The target is a VRR-NUC domain-containing protein. The site is a largely hydrophobic surface where helices from near both ends of the chain come together beside an N-terminal loop.

Target sequence: MTTLSATGRLPAGHPIHTLTEKQLQGTITDMATLLGWRWFHVHDSRRSPAGFPDLVLVHPGQGRTLWRELKTAKGRVSPDQKVWLADLVAAGEDADVWRPADLASGRVLAELRGQG

The binder is a nanobody, starting as: EVQLVESGGGLVQPGGSLRLSCAASGFIFKIYFLSWVRQAPGKGLEWIGRIDLLSFVYYNPSLKSLVTISRDNSKNTLYLQMNSLRAEDTATYYCARGAGDSSYTLSGLDIWGQGTTVTVSS

Here is the predicted structure of the unmutated complex.
Amino acid sequence: MTTLSATGRLPAGHPIHTLTEKQLQGTITDMATLLGWRWFHVHDSRRSPAGFPDLVLVHPGQGRTLWRELKTAKGRVSPDQKVWLADLVAAGEDADVWRPADLASGRVLAELRGQG
Amino acid sequence: EVQLVESGGGLVQPGGSLRLSCAASGFIFKIYFLSWVRQAPGKGLEWIGRIDLLSFVYYNPSLKSLVTISRDNSKNTLYLQMNSLRAEDTATYYCARGAGDSSYTLSGLDIWGQGTTVTVSS
């Protein structure tokens, strides 16, 4: 029996390590749509405060709103992004980061299904 | 109704090969993780492997050389190909759906089929 934690390392050769942000976004928004979420993705943040999250998702049936910063496997969360996420959480919002490993572990699916 | 139904089990001689199928219905197959698990007579459950929504497969290292897991999202079907079968591979084989963050273990499997029995005997 082999156990890998959600924070454990995926094998170096696993194709998920090469997902682009666009591929990650596309996969996640397709899943969200199929599960009944309405979403908005920020295309151009130049006219917005620095660090505003990439993705907002709303599910009226579940009564939930999610705020998510999308990062590639190696992408860093900027200080401005950290402040935005922390402030959203302090205000009672569900805000966090999603990475390709969260697709592979099943975390994204669990959070979209209402297990988060 | 959410269902998983395994098929393809039976009697096979040592050294033989067998492909098991798992037909899914009642849920959006392509966005879920799927696993194969087996239970030999009188033994506990042994995880075989998991295929994710991108079709990447994680195998139990002790079984990796013996099995291949694949999925066909157009047919809502999961497959297990087994080769070079031995008597110790005699077991009931289950497919199961992964619904949570424990998809690398048995604890994250929320929907199970009834199983199909494979007997490896001369």

Numbering runs sequentially along each chain, with no antibody scheme. All structures and outcomes here are computed, and none has been confirmed by experiment.

At the start, CDR1 lies across the helices, with I28 on target L34, I31 on target M31, L35 and L109, and F33 on target A104 to G106. Binder Y32 rests on target L109 and hydrogen bonds to target R113. From CDR2, R50 bonds to the backbone of target A104, while L53, L54 and F56 cover target M31, I16 and H14/P15 respectively.

The first step is I28F+Y58V, and the predicted binding call is no change. Binder residue 28 leans on target L34 as either isoleucine or phenylalanine, so the ring seems to add little. Binder residue 58 has no lasting contact in either form. The start remains the running best.

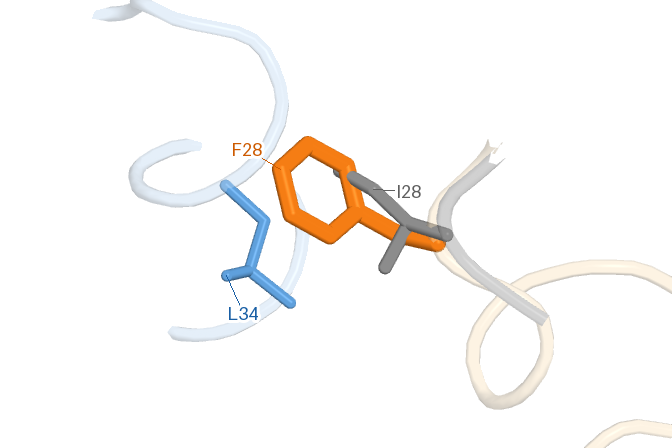
I28F beside target L34, with the old side chain gray, the new one orange and the target's residues blue. Dashes in these pictures mark polar contacts in a single prediction; the description keeps to bonds found in a majority of the models.

For I28W+F56M, the computed result is a loss of binding relative to the running best. The variant cannot be placed reliably, so only the old contacts guide us. Tryptophan may be too bulky beside target L34, or flexible methionine may be a poor substitute for a flat ring against target H14 and P15.

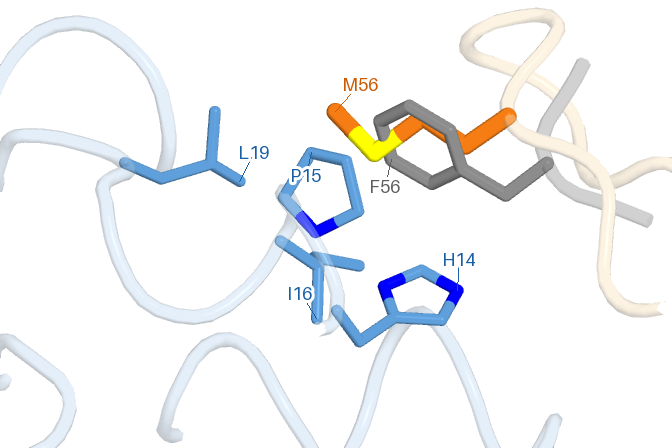
F56M with target H14, P15, I16 and L19.

The Y58L+R97Y variant shows reduced predicted binding. Binder R97 sits close to target R113, so removing one of two like charges looks attractive, and binder Y58 has no steady partner to lose. Yet no dependable complex emerges, and the contacts do not explain why.

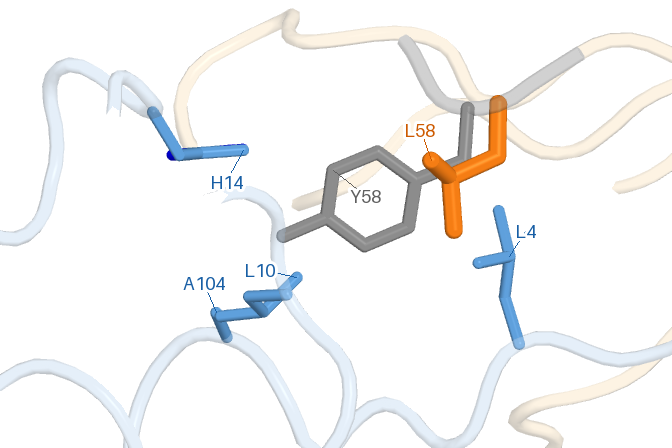
Y58L with target L4, L10, H14 and A104.

With F33T+R97Y, the binder is expected to be looser than the running best. Its placement is uncertain, but a small threonine could hardly cover target A104 to G106 as the phenylalanine does. R97Y is common to this loss and the previous one, though, so it may share the blame.

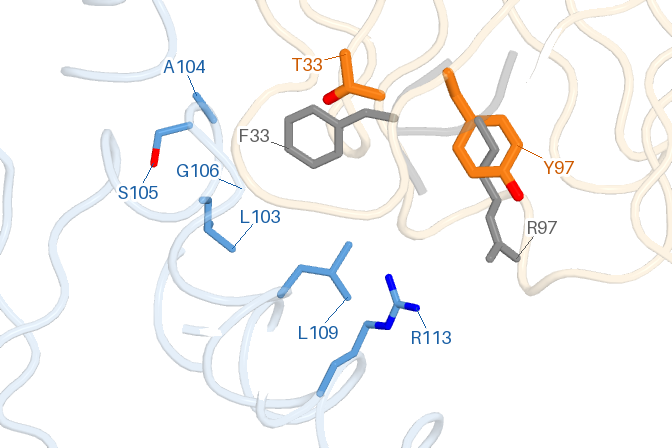
F33T and R97Y with target L103 to G106, L109 and R113.

The modelled verdict on L54H+Y58H is strongly detrimental, with no settled binding mode. Binder L54 makes an aliphatic contact with target I16, which a polar imidazole would plausibly serve less well. The second histidine replaces a residue with no regular contact, and its contribution cannot be separated.

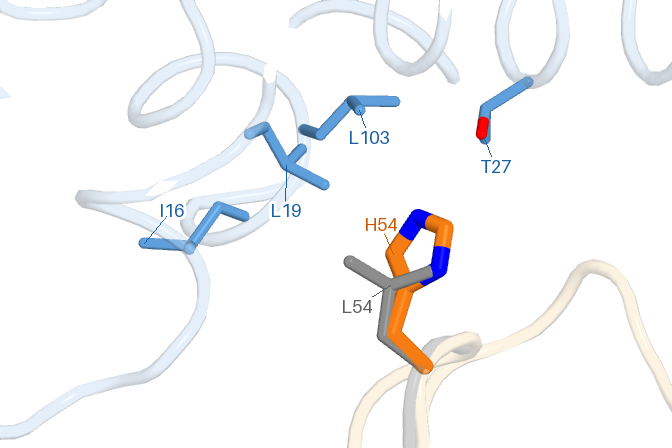
L54H, laid onto the earlier design's pose, with target I16, L19, T27 and L103.

For A99Q+G100L, the predicted binding call is a large loss. These small CDR3 residues skim the surface, A99 at target R113 and G100 at target S105, G106, A110 and Q115. The variant's position is unresolved. There may be no room for longer side chains, or the loop may need glycine's backbone freedom.

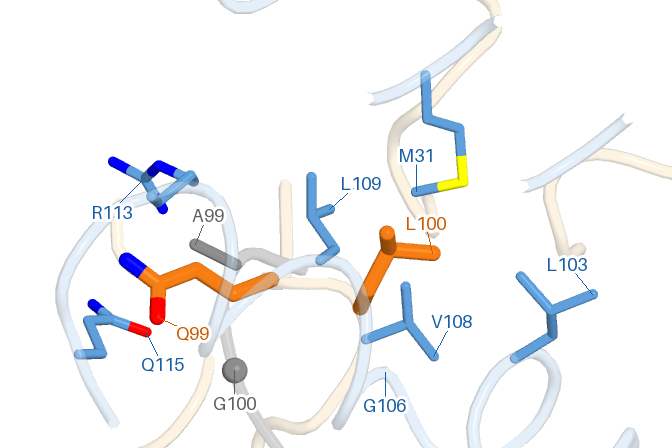
A99Q and G100L, superposed on the earlier pose, with target M31, L103, G106, L109 and R113.

When G98K+A99S is examined, computed binding falls below the running best, and the docking is uncertain. Binder G98 has no stable contact, but lysine there restricts the backbone and adds positive charge next to binder R97, already close to target R113. Serine also makes the light touch on that arginine more polar. Either could matter.

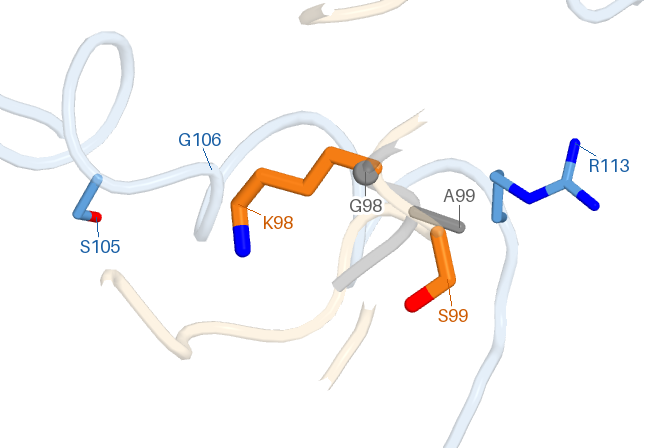
G98K and A99S with target S105, G106 and R113.

The F56Y+Y104L variant shows improved predicted binding. Tyrosine at binder position 56 keeps a ring against target H14 and P15 and also reaches I16. Binder Y104 only grazes target L4 and L10, whereas leucine settles against G8, R9 and L10 of that loop. Both edits broaden the packing, so neither takes sole credit, and both go into the new running best.

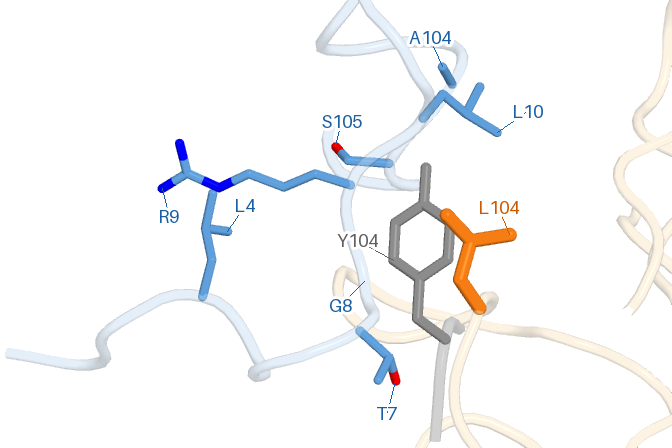
Y104L with target L4, T7 to L10, A104 and S105.

Adding D52M+R97T gives a binder expected to be far looser than the running best, with no trustworthy pose. Beforehand, binder D52 just brushes target H14 and I16, and binder R97 has no persistent contact. Such sparse contacts do not account for the loss, though either charged residue might help shape the binding loops.

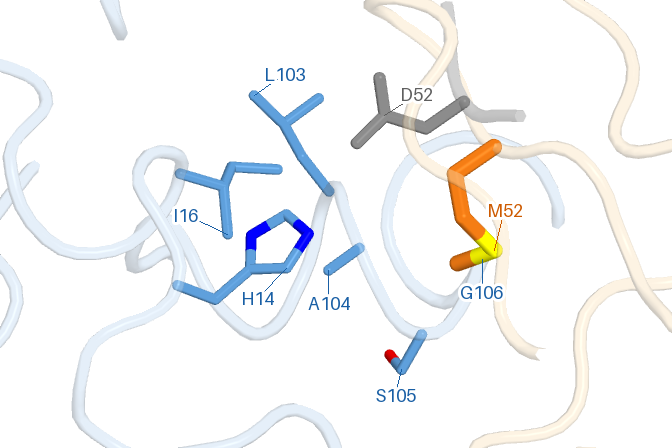
D52M with target H14, I16 and L103 to G106.

Y58L+R97Y comes up again on this background, and the computed verdict is strongly detrimental. In the running best, binder Y58 now lies against target L10 and P11. Aromatic rings stack well on proline, so leucine has something to give up here that it lacked earlier. That reading is tentative, since the variant is not reliably placed and also carries R97Y.

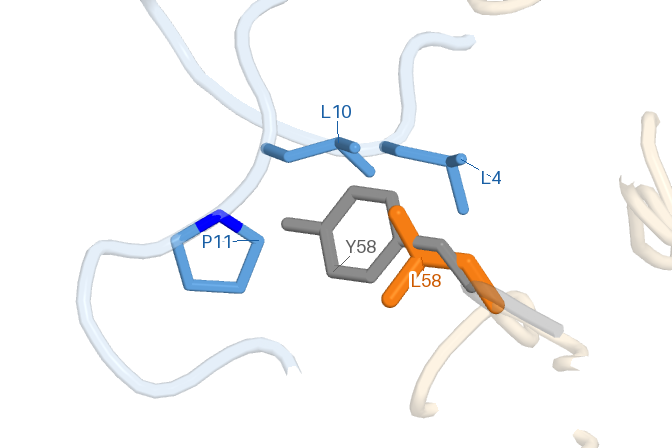
Y58L with target L4, L10 and P11.

The predicted binding call for L104Y+S107G is a gain. The restored binder Y104 lies along target S5, G8 and R9, where leucine covers G8 to L10. Binder residue 107 has no steady contact before or after, but binder D101 acquires a hydrogen bond to the backbone of target L10. Glycine may let CDR3 bend into a better fit. This becomes the running best, differing from the start only by F56Y+S107G, so leucine at binder 104 is dispensable.

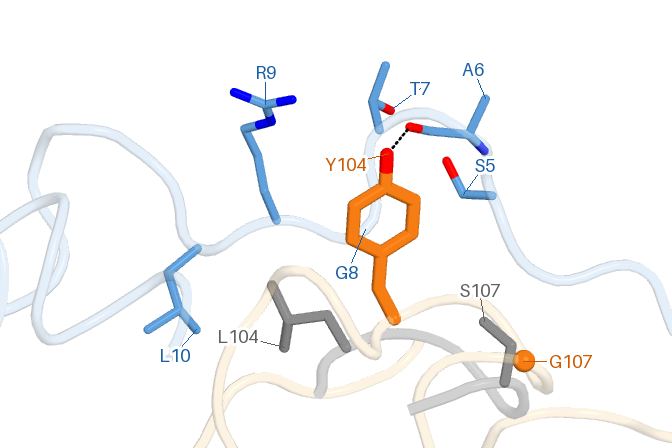
L104Y and S107G with the target loop from S5 to L10.

For Y32K+R50Y, modelled binding drops far below the running best, and no clear arrangement is found. Lysine replaces a ring that rests on target L109 and bonds to R113, and would bring a like charge toward that arginine. Binder R50 by now hydrogen bonds to the backbone of target G8, a geometry tyrosine may not reproduce.

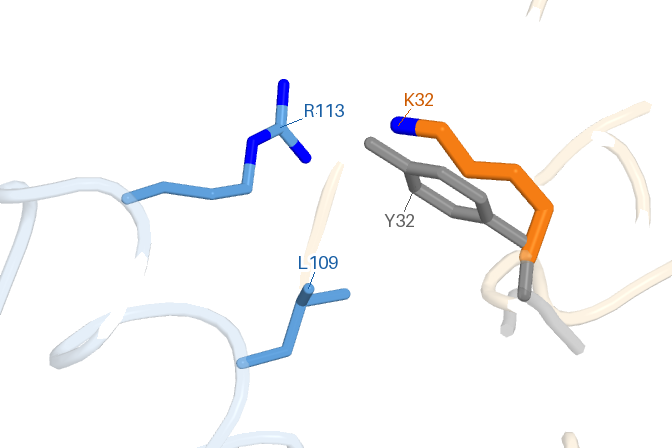
Y32K with target L109 and R113.

The K30V+D101H variant shows greatly reduced predicted binding. Binder D101 ties two parts of the target together, packing against R9, L10 and A104 and bonding to the backbones of the latter two. Histidine merely skims target S105 and G106, and valine at binder 30 scarcely reaches target L34, on which the lysine rests. The whole nanobody shifts, losing the contacts of binder I31, Y32 and L54 with target M31, R113 and L19 respectively. The lost bridge is a likely cause, though it is not isolated.

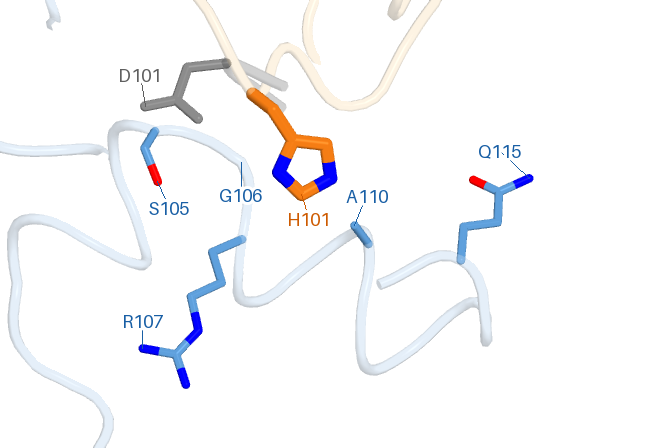
D101H, with the old binder laid onto the new pose, near target S105 to R107, A110 and Q115.

With L34M+L106P, the binder is expected to be tighter than the running best. Binder residue 34 holds no steady contact either way, and proline trades the leucine's packing on target L4 for glancing contacts with M1, T2 and L4. The additions lie elsewhere: binder framework L45 meets target L4, and binder S102 forms a backbone-to-backbone hydrogen bond with target S105. Proline may stiffen CDR3 in a useful shape, or methionine may adjust the core beneath CDR1. Both edits are carried forward.

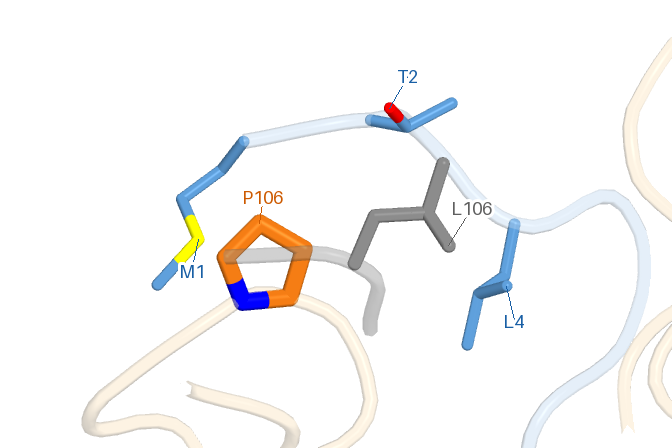
L106P with target M1, T2 and L4.

The modelled verdict on D52E+Y56T is strongly detrimental, leaving the complex poorly defined. In the running best, binder D52 hydrogen bonds to target H14 and sits against I16. Glutamate keeps the charge, but its extra methylene may overshoot that bond. Threonine meanwhile removes the ring that covers target P15.

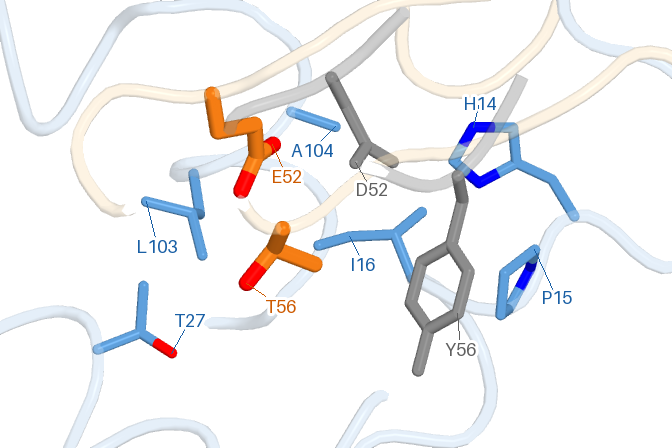
D52E and Y56T with target H14, P15, I16, T27, L103 and A104.

For Y32H+D101S, the predicted binding call is a large loss, without a dependable structure to inspect. Histidine may be too short to span target L109 and R113 as tyrosine does. Serine could in principle keep the backbone bond to target A104, but may not match aspartate's hold on the backbone of target L10.

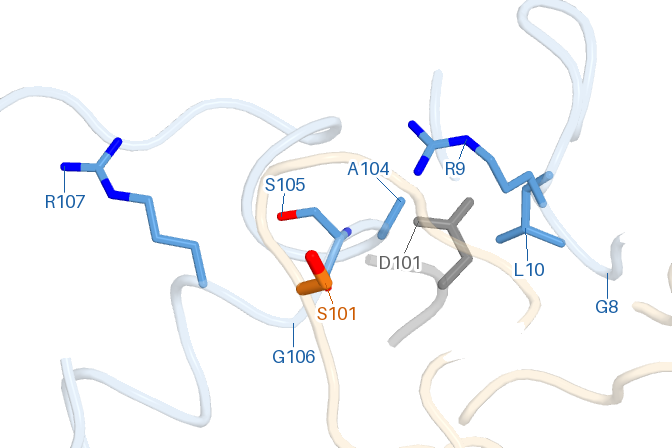
D101S, laid onto the earlier pose, with target G8 to L10 and A104 to R107.

With D101L+P106D, computed binding is far weaker than for the running best, and the orientation is uncertain. Leucine is close to aspartate in shape, but its side chain cannot hydrogen bond, a probable handicap beside the backbone of target L10. Aspartate at binder 106 removes proline's constraint and puts a charge near the hydrophobic target M1 and L4.

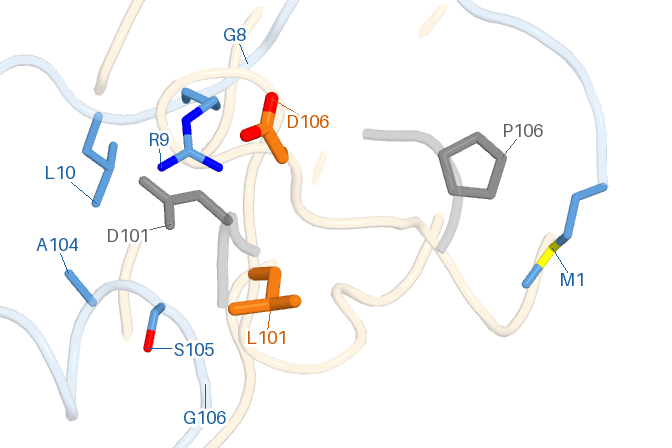
D101L and P106D, superposed on the earlier pose, with target M1, G8 to L10 and A104 to G106.

The Y58K+L109V variant shows sharply reduced predicted binding. Binder Y58 spreads over target R9, L10 and P11, while lysine meets only T7, and valine at binder 109 loses a faint touch on target L4. The neighbours rearrange: binder W47 leaves target G8 and gains L4, and binder L53 and A99 lose target T27 and L109 respectively. New contacts from binder L54 to target I16 and binder Y104 to target R107 apparently do not compensate.

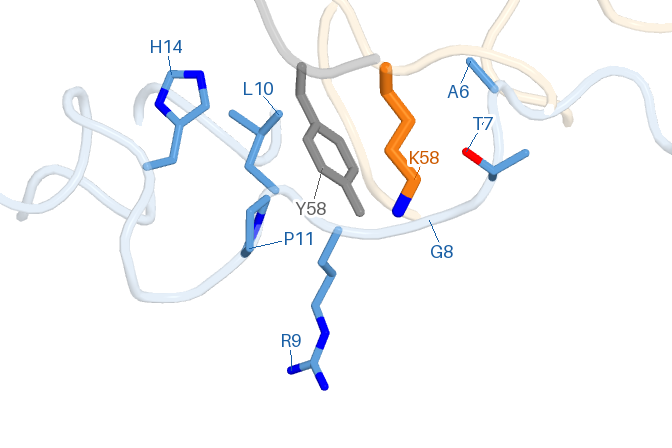
Y58K with target A6 to P11 and H14.

The best design overall carries L34M+F56Y+L106P+S107G. It ranks far above the start in predicted binding, and its interface is modelled with confidence.

Its sequence is: EVQLVESGGGLVQPGGSLRLSCAASGFIFKIYFMSWVRQAPGKGLEWIGRIDLLSYVYYNPSLKSLVTISRDNSKNTLYLQMNSLRAEDTATYYCARGAGDSSYTPGGLDIWGQGTTVTVSS

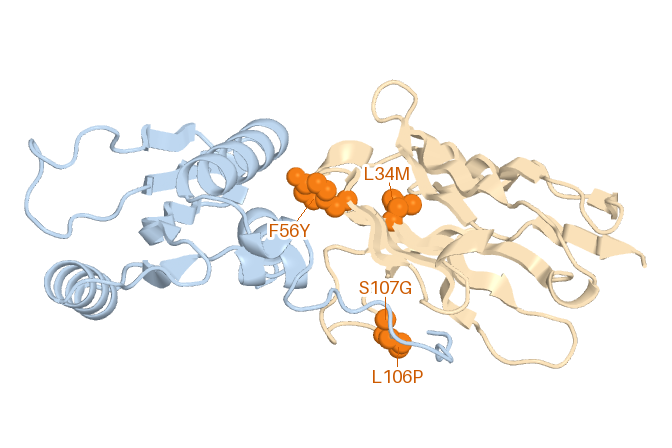
The final complex, with the target pale blue, the binder pale orange and side chains that differ from the start as orange spheres.

The predictions favor a binder that holds the target's helices and N-terminal loop at once. On the helices, that means hydrophobic side chains: binder I28 on target L34, binder I31 on target M31, L35 and L109, binder L53 on target T27, M31 and L103, and binder L54 on target L19. Aromatic rings suit binder positions 32, 33, 56 and 58, where Y32 bonds to target R113, F33 spans target L10 and A104, and Y56 and Y58 each cover a target proline. The binder's framework joins in, with V37, L45 and W112 around target L4 and W47 on target T7 and G8.

The favored polar residues on the binder are R50 for the backbone of target G8, D52 for target H14, and D101 between target L10 and A104. In CDR3, the predictions prefer small residues at 98 to 100, with proline and glycine at 106 and 107, probably for loop shape.

Because the edits come in pairs, the warnings about single positions are inferences. The predictions argue against crowding binder 98 to 100, stripping the interface rings, or replacing binder D52 or D101. They give no support to removing binder R97 either: despite the like charge of target R113 nearby, every variant without it ranks lower.